User: How can a small helical protein grip a site where an exposed loop meets helices carrying both oily and charged side chains? The target is a response regulator transcription factor from Streptomyces, possibly just one domain of it.

Target sequence: MTTLPPARYGTPLTGRELQILVRIAQGRTYAQIAADLGLSTASVCTHVRRLLAKLGARDRAHAVGIGMRTGLIGSHAVIRPGRRWLA

Starting minibinder: SEEDDREIDRLEREFDRMSREVVEEAERKLRSGELRSPRARRELRRRFREFRRAVRRQARELKKFRDDPLLFRLLYNYRENYLERYYRRLFQ

Predicted starting complex, target first:
């Protein structure tokens, strides 16, 4: 019974959305991300759509680029996969 | 634990709801011209301060569930910096 309001550009990412972005930067599939975070793959897809809208990103690669340029994700996130909340 | 994960998800949904509501309210007021008034700008600033305090309380609750204090600090700093940049953009 969870209602997720539409994602809005300029709204900060949630912790879940940031964790997903980090794992995308590490090259993990949606299935792997879902398993890592205890989510369904459909839920991961929904979070990805939301984080893209919040960042104004065209696609996942663009979102990773934004995250790296702004310091949202760092090189340690790319190198250290598998952390429950952050890479 | 699964109970911890449910509580974390609840807190994150609350954060998302609160942040979106403040942003949408601010943008509506910007579009309507209300923010030309110094009084209206002061009231919106107060609202952002109240929201920031709520975010900080939620961050303290989430800290209970983090197992990496450095990574928690990075997430917290992201939220504070993003809100600050958004606030400045509205009043430029």
């Amino acid at each position: 019974m969870t209602t997720l309001p539409p994602a809005r550009y300029g709204t900060p990412l949630t912790g879940r959305e940031l964790q997903i972005l980090v794992r995308i930067a590490q090259g993990r599939t949606y299935a792997q991300i879902a398993a890592d975070l205890g989510l369904s793959t459909a839920s991961v897809c929904t979070h990805v759509r939301r984080l893209l809208a919040k960042l104004g990103a065209r696609d996942r690669a663009h979102a990773v680029g934004i995250g790296m340029r702004t310091g949202l994700i760092g090189s340690h996130a790319v190198i250290r996969p598998g952390r429950r909340w952050l890479a | 634990s699964e109970e911890d994960d449910r509580e974390i998800d609840r807190l994150e949904r609350e954060f998302d709801r609160m942040s979106r509501e403040v942003v949408e309210e601010a943008e509506r007021k910007l579009r309507s011209g209300e923010l030309r008034s110094p009084r209206a700008r002061r009231e919106l600033r107060r609202r952002f301060r109240e929201f920031r305090r709520a975010v900080r309380r939620q961050a303290r609750e989430l800290k209970k569930f983090r197992d990496d204090p450095l990574l928690f600090r990075l997430l917290y700093n992201y939220r504070e910096n993003y809100l600050e940049r958004y606030y400045r953009r509205l009043f430029q």

Reply: It has to cover the nonpolar surface while supplying partners for the polar groups it shields from water. Every structure and binding effect here is a computed estimate, and none is measured. Each trial makes substitutions in the binder and is compared with the parent sequence, the best design so far.

User: Does Asp9Arg+Phe15Leu improve, impair or maintain binding?

Reply: It likely impairs it. In the binder's first helix, Asp9 forms a salt bridge with target Arg16, and Phe15 rests on target Pro12 and Thr14. The variant has no reliable placement, so its contacts are unknown. Arginine would face a like charge and leucine would cover less surface; either could be responsible.

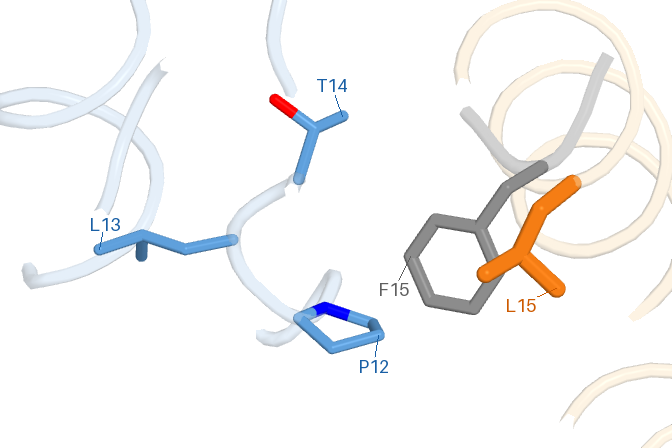
Phe15Leu overlaid on the parent pose near target Pro12, Leu13 and Thr14, with the old side chain gray, the new one orange and target residues blue. Throughout, dashed lines are the polar contacts of just the one model drawn; only those that persist from model to model count as bonds in the text.

User: Does Asp68Glu+Tyr78His weaken or strengthen the grip?

Reply: It is predicted to weaken it, leaving the docking uncertain. Asp68, in a binder loop, pairs with target Arg83. Tyr78, in the third helix, lies against target Pro12, Leu13 and Leu72 and hydrogen-bonds to the Leu13 backbone. Glutamate keeps the charge, but the smaller, more polar histidine may suit that nonpolar patch poorly.

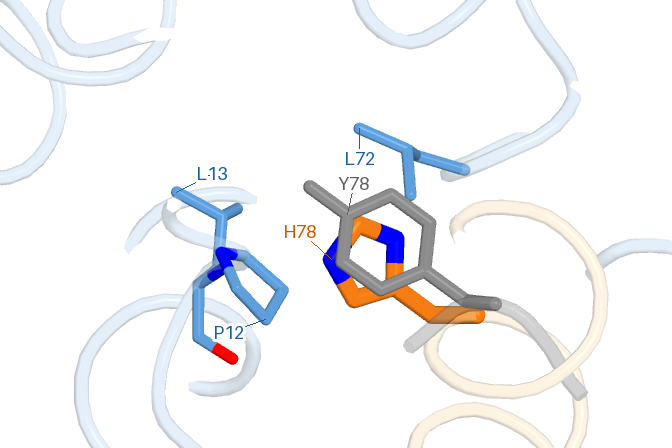
Tyr78His beside target Pro12, Leu13 and Leu72.

User: Does Arg13Val+Leu83Phe hurt binding?

Reply: Yes, it is expected to. Binder Arg13, in the first helix, touches target Leu4, while Leu83, in the third, only grazes target Pro12. Valine has less reach and phenylalanine needs more room, but without a dependable model of the complex the cause stays open.

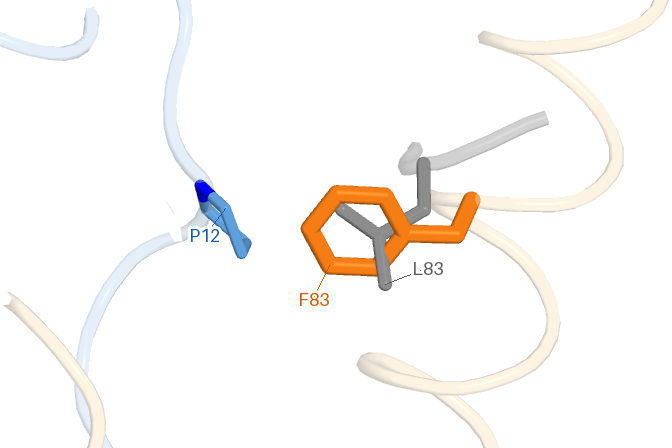
Leu83Phe beside target Pro12.

User: With Val23Arg+Tyr78Trp as the only difference, would binding stay the same?

Reply: No, it is predicted to decrease, and no clear binding mode emerges. Val23, in the binder's first helix, has no consistent target contact. Tryptophan at 78 remains aromatic but is bulkier and lacks tyrosine's hydroxyl, so it may not reproduce the fit against target Leu13.

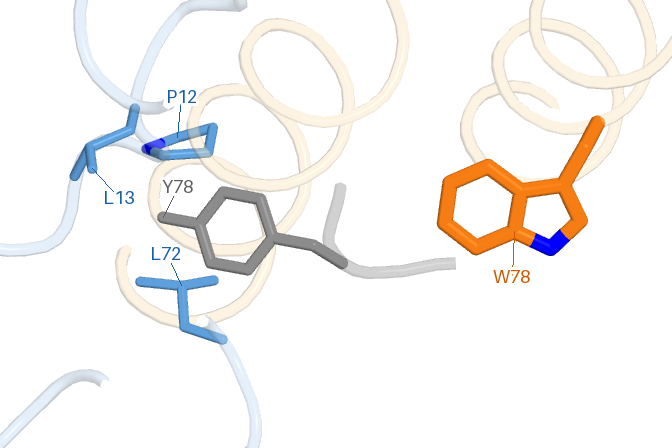
Tyr78Trp overlaid on the parent pose near target Pro12, Leu13 and Leu72.

User: Does Tyr78Leu+Tyr86Asn retain less affinity than the parent sequence?

Reply: Yes, less is predicted, with an unresolved pose. Binder Tyr86, in the third helix, has no lasting hold on the target. Leucine at 78 is hydrophobic, but its side chain cannot hydrogen-bond to the target backbone, which may matter.

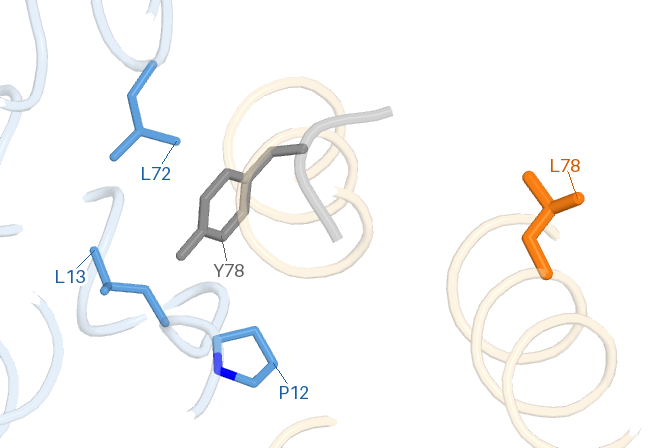
Tyr78Leu overlaid on the parent pose near target Pro12, Leu13 and Leu72.

User: What is Arg13Leu+Asp68Glu likely to do to binding?

Reply: Likely diminish it. The binder's contacts with target Leu4 and Arg83 are at stake. Leucine could in principle keep the first and glutamate the second, yet the variant finds no convincing position. The contacts do not explain this result.

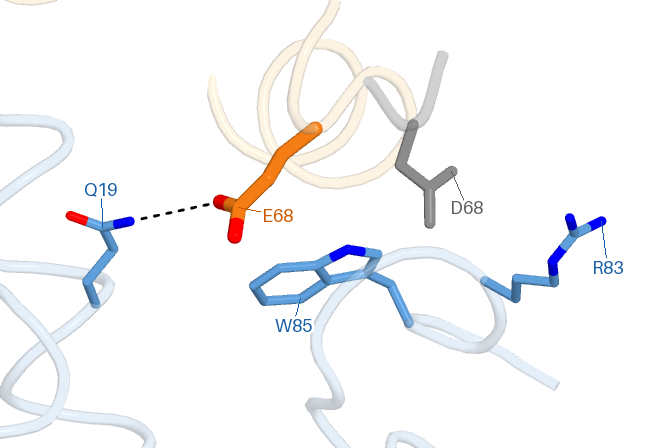
Asp68Glu near target Gln19, Arg83 and Trp85.

User: How would you estimate the effect of Ser1Thr+Asp9Glu?

Reply: It likely impairs binding, and the placement is doubtful. Ser1, at the binder's tip, makes no regular target contact. Glutamate keeps the charge of Asp9 but adds a carbon, perhaps spoiling the geometry of the salt bridge to target Arg16.

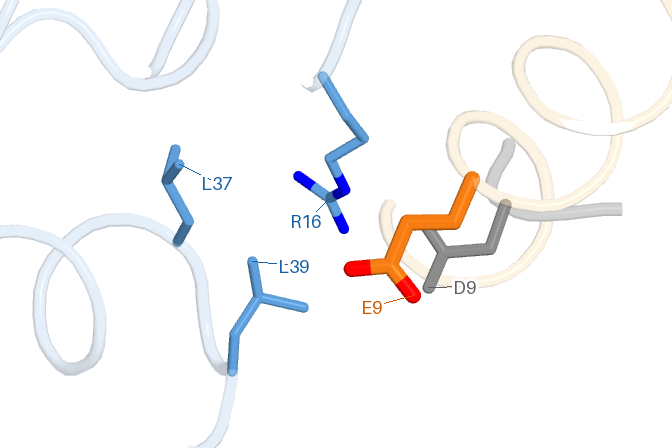
Asp9Glu overlaid on the parent pose near target Arg16, Leu37 and Leu39.

User: Is the grip stronger or weaker with Ser19Ala+Leu71Phe?

Reply: Weaker, by prediction. Binder Ser19, in the first helix, sits against target Pro12, while Leu71, in the third, has no stable target partner. The pair removes a hydroxyl and adds a ring, and with no trustworthy pose neither can be singled out.

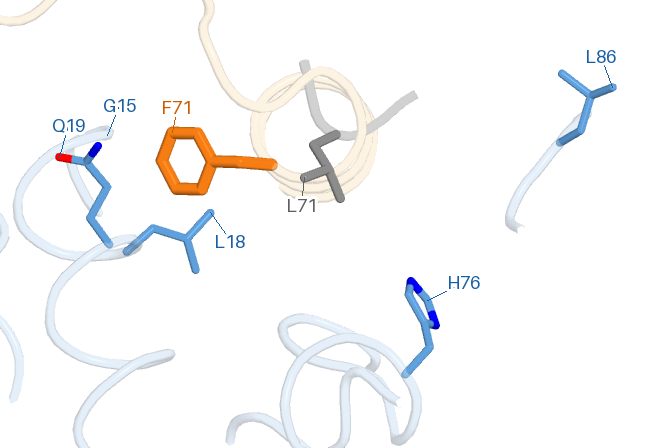
Leu71Phe near target Gly15, Leu18 and Gln19.

User: Would Glu12Leu+Tyr78Ile harm binding?

Reply: Yes, harm is predicted, and the docking is ambiguous. Glu12, in the binder's first helix, leans on target Thr14 and hydrogen-bonds to the Gly15 backbone. Neither new side chain can hydrogen-bond, so two links to the target's main chain are plausibly forfeited.

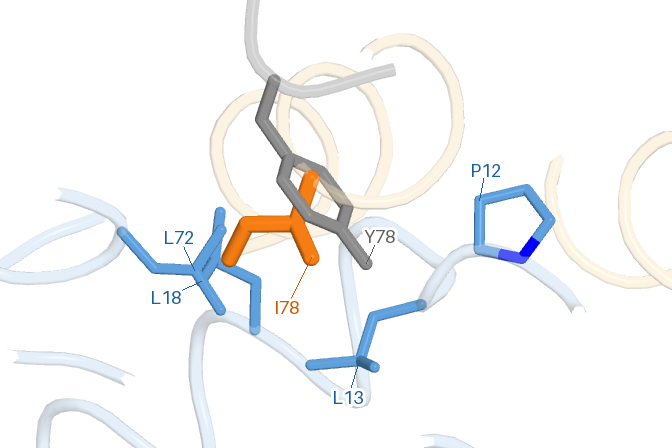
Tyr78Ile overlaid on the parent pose near target Pro12, Leu13, Leu18 and Leu72.

User: Would binding be unchanged by Asp5Ser+Phe65Pro?

Reply: No, it is expected to fall, with no well-defined complex. Asp5, in the binder's first helix, just brushes target Arg16, and Phe65, in the second, has no sustained target contact. Proline may disturb that helix, and serine gives up a charge near the arginine. The starting design remains the parent sequence.

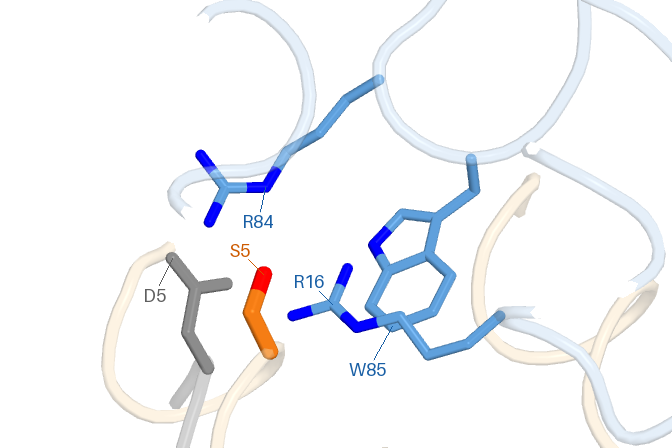
Asp5Ser overlaid on the parent pose near target Arg16, Arg84 and Trp85.

User: Does the Asp5Asn+Tyr86Leu variant hold less affinity?

Reply: No, it is predicted to hold far more. Where Asp5 hardly reached target Arg16, Asn5 hydrogen-bonds to it. Binder Glu12 also gains a bond to the Arg16 backbone, and Val23 settles on target Thr11. Leu86, like the tyrosine, has no firm target contact. The neutral amide seems well suited here, although Leu86 could help indirectly. Both substitutions enter the parent sequence.

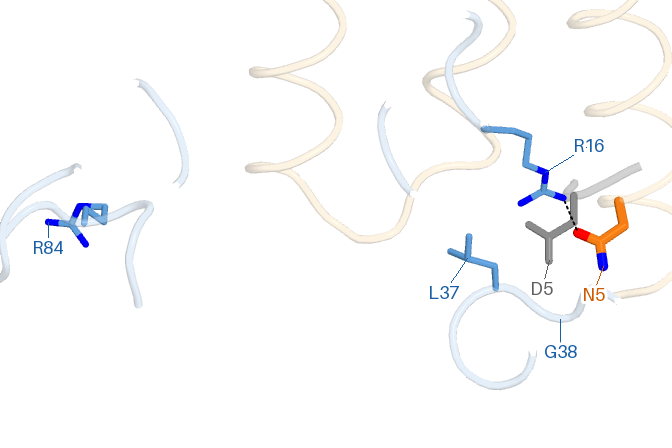
Asp5Asn near target Arg16, Leu37 and Gly38.

User: What should Leu75Phe+Arg79Gln do?

Reply: Likely diminish binding. Both lie in the binder's third helix. Leu75 covers target Gly15 and Leu18, whereas Phe75 covers Thr14 and Gly15. Arg79 only skims target Leu13 to Gly15, and Gln79 bonds to the Leu13 backbone. The binder shifts, and its Leu74 leaves target His76. The new polar contact apparently fails to repay the lost packing.

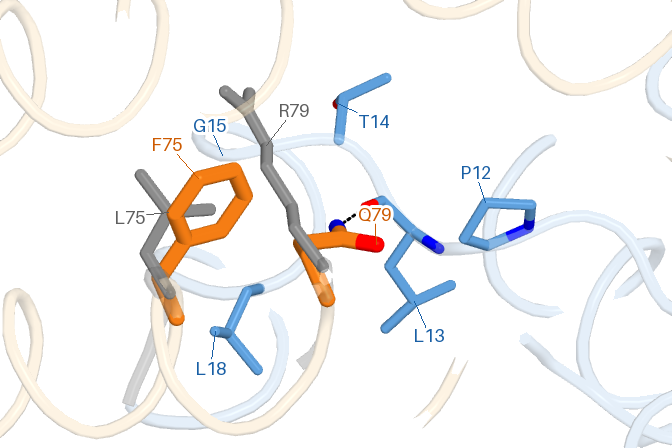
Leu75Phe+Arg79Gln near target Leu13, Thr14, Gly15 and Leu18.

User: Is Glu12Asn+Ser19Tyr likely to improve, impair or maintain binding?

Reply: It likely impairs it severely, and no credible pose remains. Binder Glu12 now bonds to the backbone of target Gly15 and Arg16, at a helix start where a negative charge is generally welcome. Asparagine removes that charge, while tyrosine may be too large for Ser19's place against target Pro12.

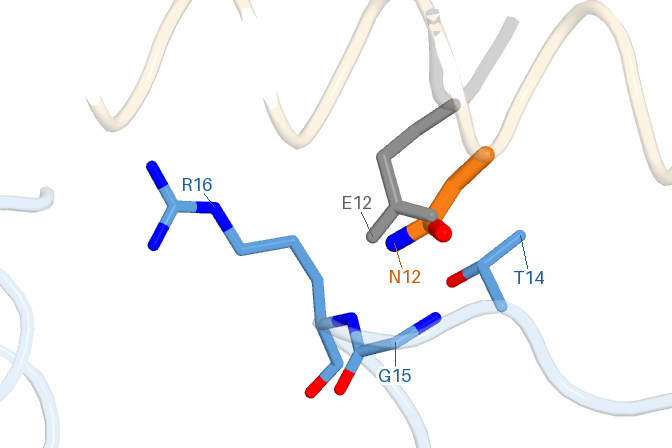
Glu12Asn overlaid on the parent pose near target Thr14, Gly15 and Arg16.

User: Does Tyr78Trp+Arg79Leu tighten or loosen the grip?

Reply: It is predicted to loosen it greatly. Trp78 keeps target Pro12 but loses Leu13, Leu72 and the backbone hydrogen bond. Leu79 also lands on Pro12, and as the binder moves, its Leu75 comes off target Gly15. This suggests that a larger ring cannot replace tyrosine's particular fit.

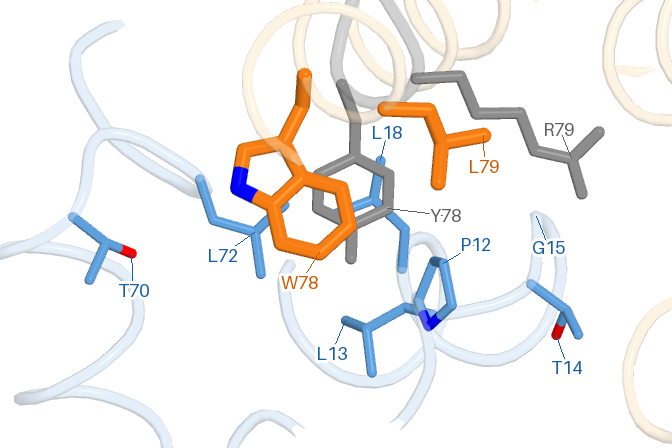
Tyr78Trp+Arg79Leu near target Pro12, Leu13, Gly15 and Leu72.

User: Does Leu71Phe+Arg79Phe hurt binding?

Reply: No, it is predicted to help. Leu71 scarcely meets target Gln19 and Arg23, but Phe71 lies across Leu18, Gln19 and Val22. Phe79 turns arginine's glancing contact into packing on target Leu13 and Thr14. The pose adjusts: binder Glu12 trades its backbone bonds for target Thr14 and His47, nearing the like-charged Glu17, and Val23 leaves target Thr11.

The rings probably fill underused surface. Leu71Phe fared worse alongside Ser19Ala on the earlier parent, so its context appears to matter. Both phenylalanines carry forward.

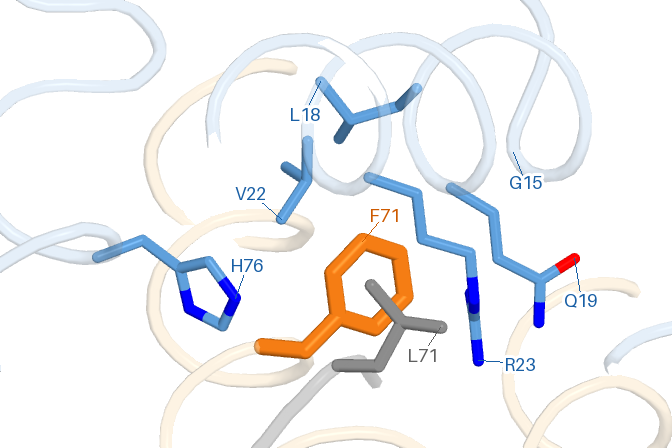
Leu71Phe near target Leu18, Gln19, Val22 and Arg23.

User: If only Glu12Asp+Arg89His changed, would binding remain the same?

Reply: No, it is expected to increase. The shorter Asp12 gives up bonds to target Thr14 and His47, but still packs on Thr14, bonds to the Arg16 backbone and no longer crowds Glu17, plausibly easing repulsion. Position 89, in the binder's third helix, has no persistent target contact either way.

In the shifted pose, binder Asp9 pairs with target Arg16 and Asp16 meets Thr14, while binder Glu24 releases target Arg8, and Gln58 and Leu62 release Gly15. This pair joins the parent sequence.

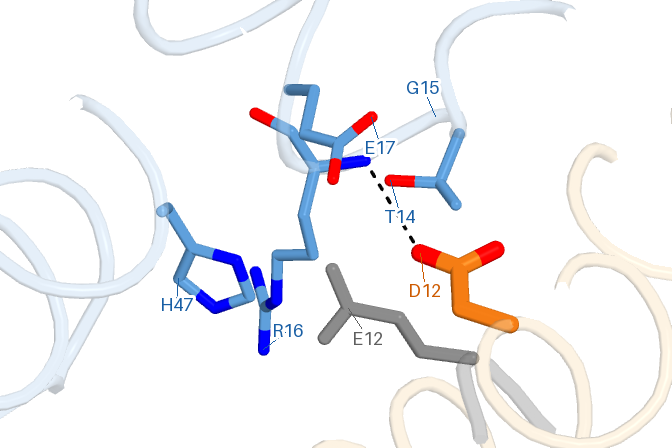
Glu12Asp near target Thr14, Arg16, Glu17 and His47.

User: Does Phe15Leu+Tyr76Leu retain less affinity?

Reply: Yes, far less is predicted. Phe15 rests on target Pro12, a contact Leu15 cannot sustain. Position 76, in the binder's third helix, has no regular target partner before or after. The binder slides, and its Tyr82 loses target Thr11 even as Asp12 gains hydrogen bonds. Losing the ring against proline is a plausible cause, though Tyr76 might support the fold.

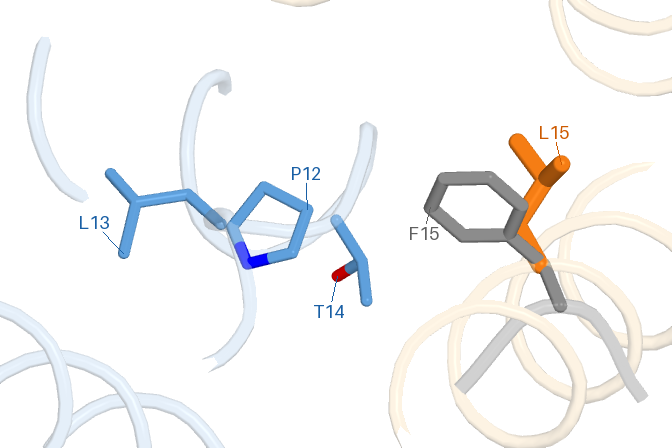
Phe15Leu beside target Pro12, Leu13 and Thr14.

User: What is the likely effect of Arg66Ile+Tyr82Trp?

Reply: Likely diminished binding. Binder loop position 66 only grazes target Gln19 with either residue. Tyr82, in the third helix, covers target Gly10 to Pro12 and bonds to the Gly10 backbone. Trp82 keeps that bond and reaches target Tyr9. However, the binder moves, breaking Asp9's salt bridge to target Arg16 and Asp16's contact with target Thr14. New hydrogen bonds from binder Asp12 and Asn77 seemingly do not compensate.

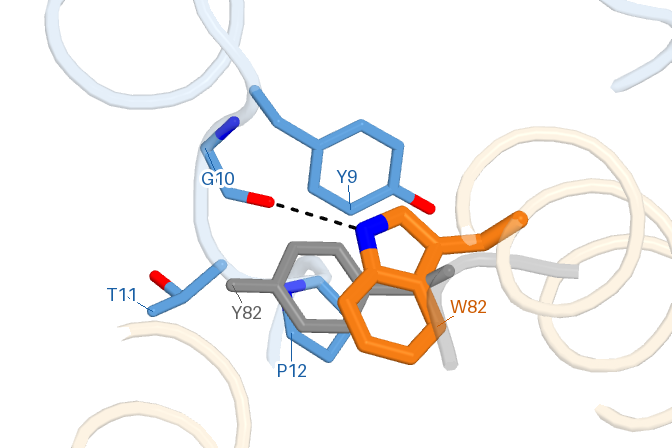
Tyr82Trp beside target Tyr9, Gly10, Thr11 and Pro12.

User: Which design comes out best, and what does this target want?

Reply: The best carries Asp5Asn+Glu12Asp+Leu71Phe+Arg79Phe+Tyr86Leu+Arg89His. It is predicted to bind far better than the start, with a confidently modelled interface.

Final sequence: SEEDNREIDRLDREFDRMSREVVEEAERKLRSGELRSPRARRELRRRFREFRRAVRRQARELKKFRDDPLFFRLLYNYFENYLERLYRHLFQ

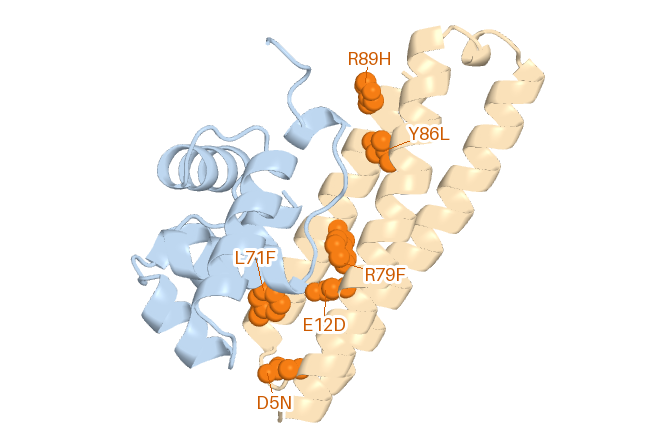
The whole final complex, with the target pale blue, the binder pale orange and side chains that differ from the start as orange spheres.

Since every trial pairs two substitutions, individual preferences are inferences. The predictions favor aromatic rings around target Pro12: binder Phe15, Phe51, Tyr78 and Tyr82, with a small Ser19 alongside. The tyrosines also bond to the target backbone, Tyr78 at Leu13 and Tyr82 at Gly10. Binder Phe71, Leu74 and Leu75 extend the nonpolar cover over target Leu18 and Leu72. Phe79 arrives in a favored pair but is not among the final steady contacts.

Around target Arg16, the predictions favor short polar side chains: Asn5 for a hydrogen bond, Asp9 for a salt bridge and Asp12 for the backbone. Binder Asp16 adds a salt bridge to target Lys54, despite lying near Glu17.

They disfavor replacing Tyr78, shrinking Phe15, removing the charge at 12, and lengthening or reversing the acid at 9. Extra bulk at 19, 75 or 82 also appears only in variants predicted to bind worse.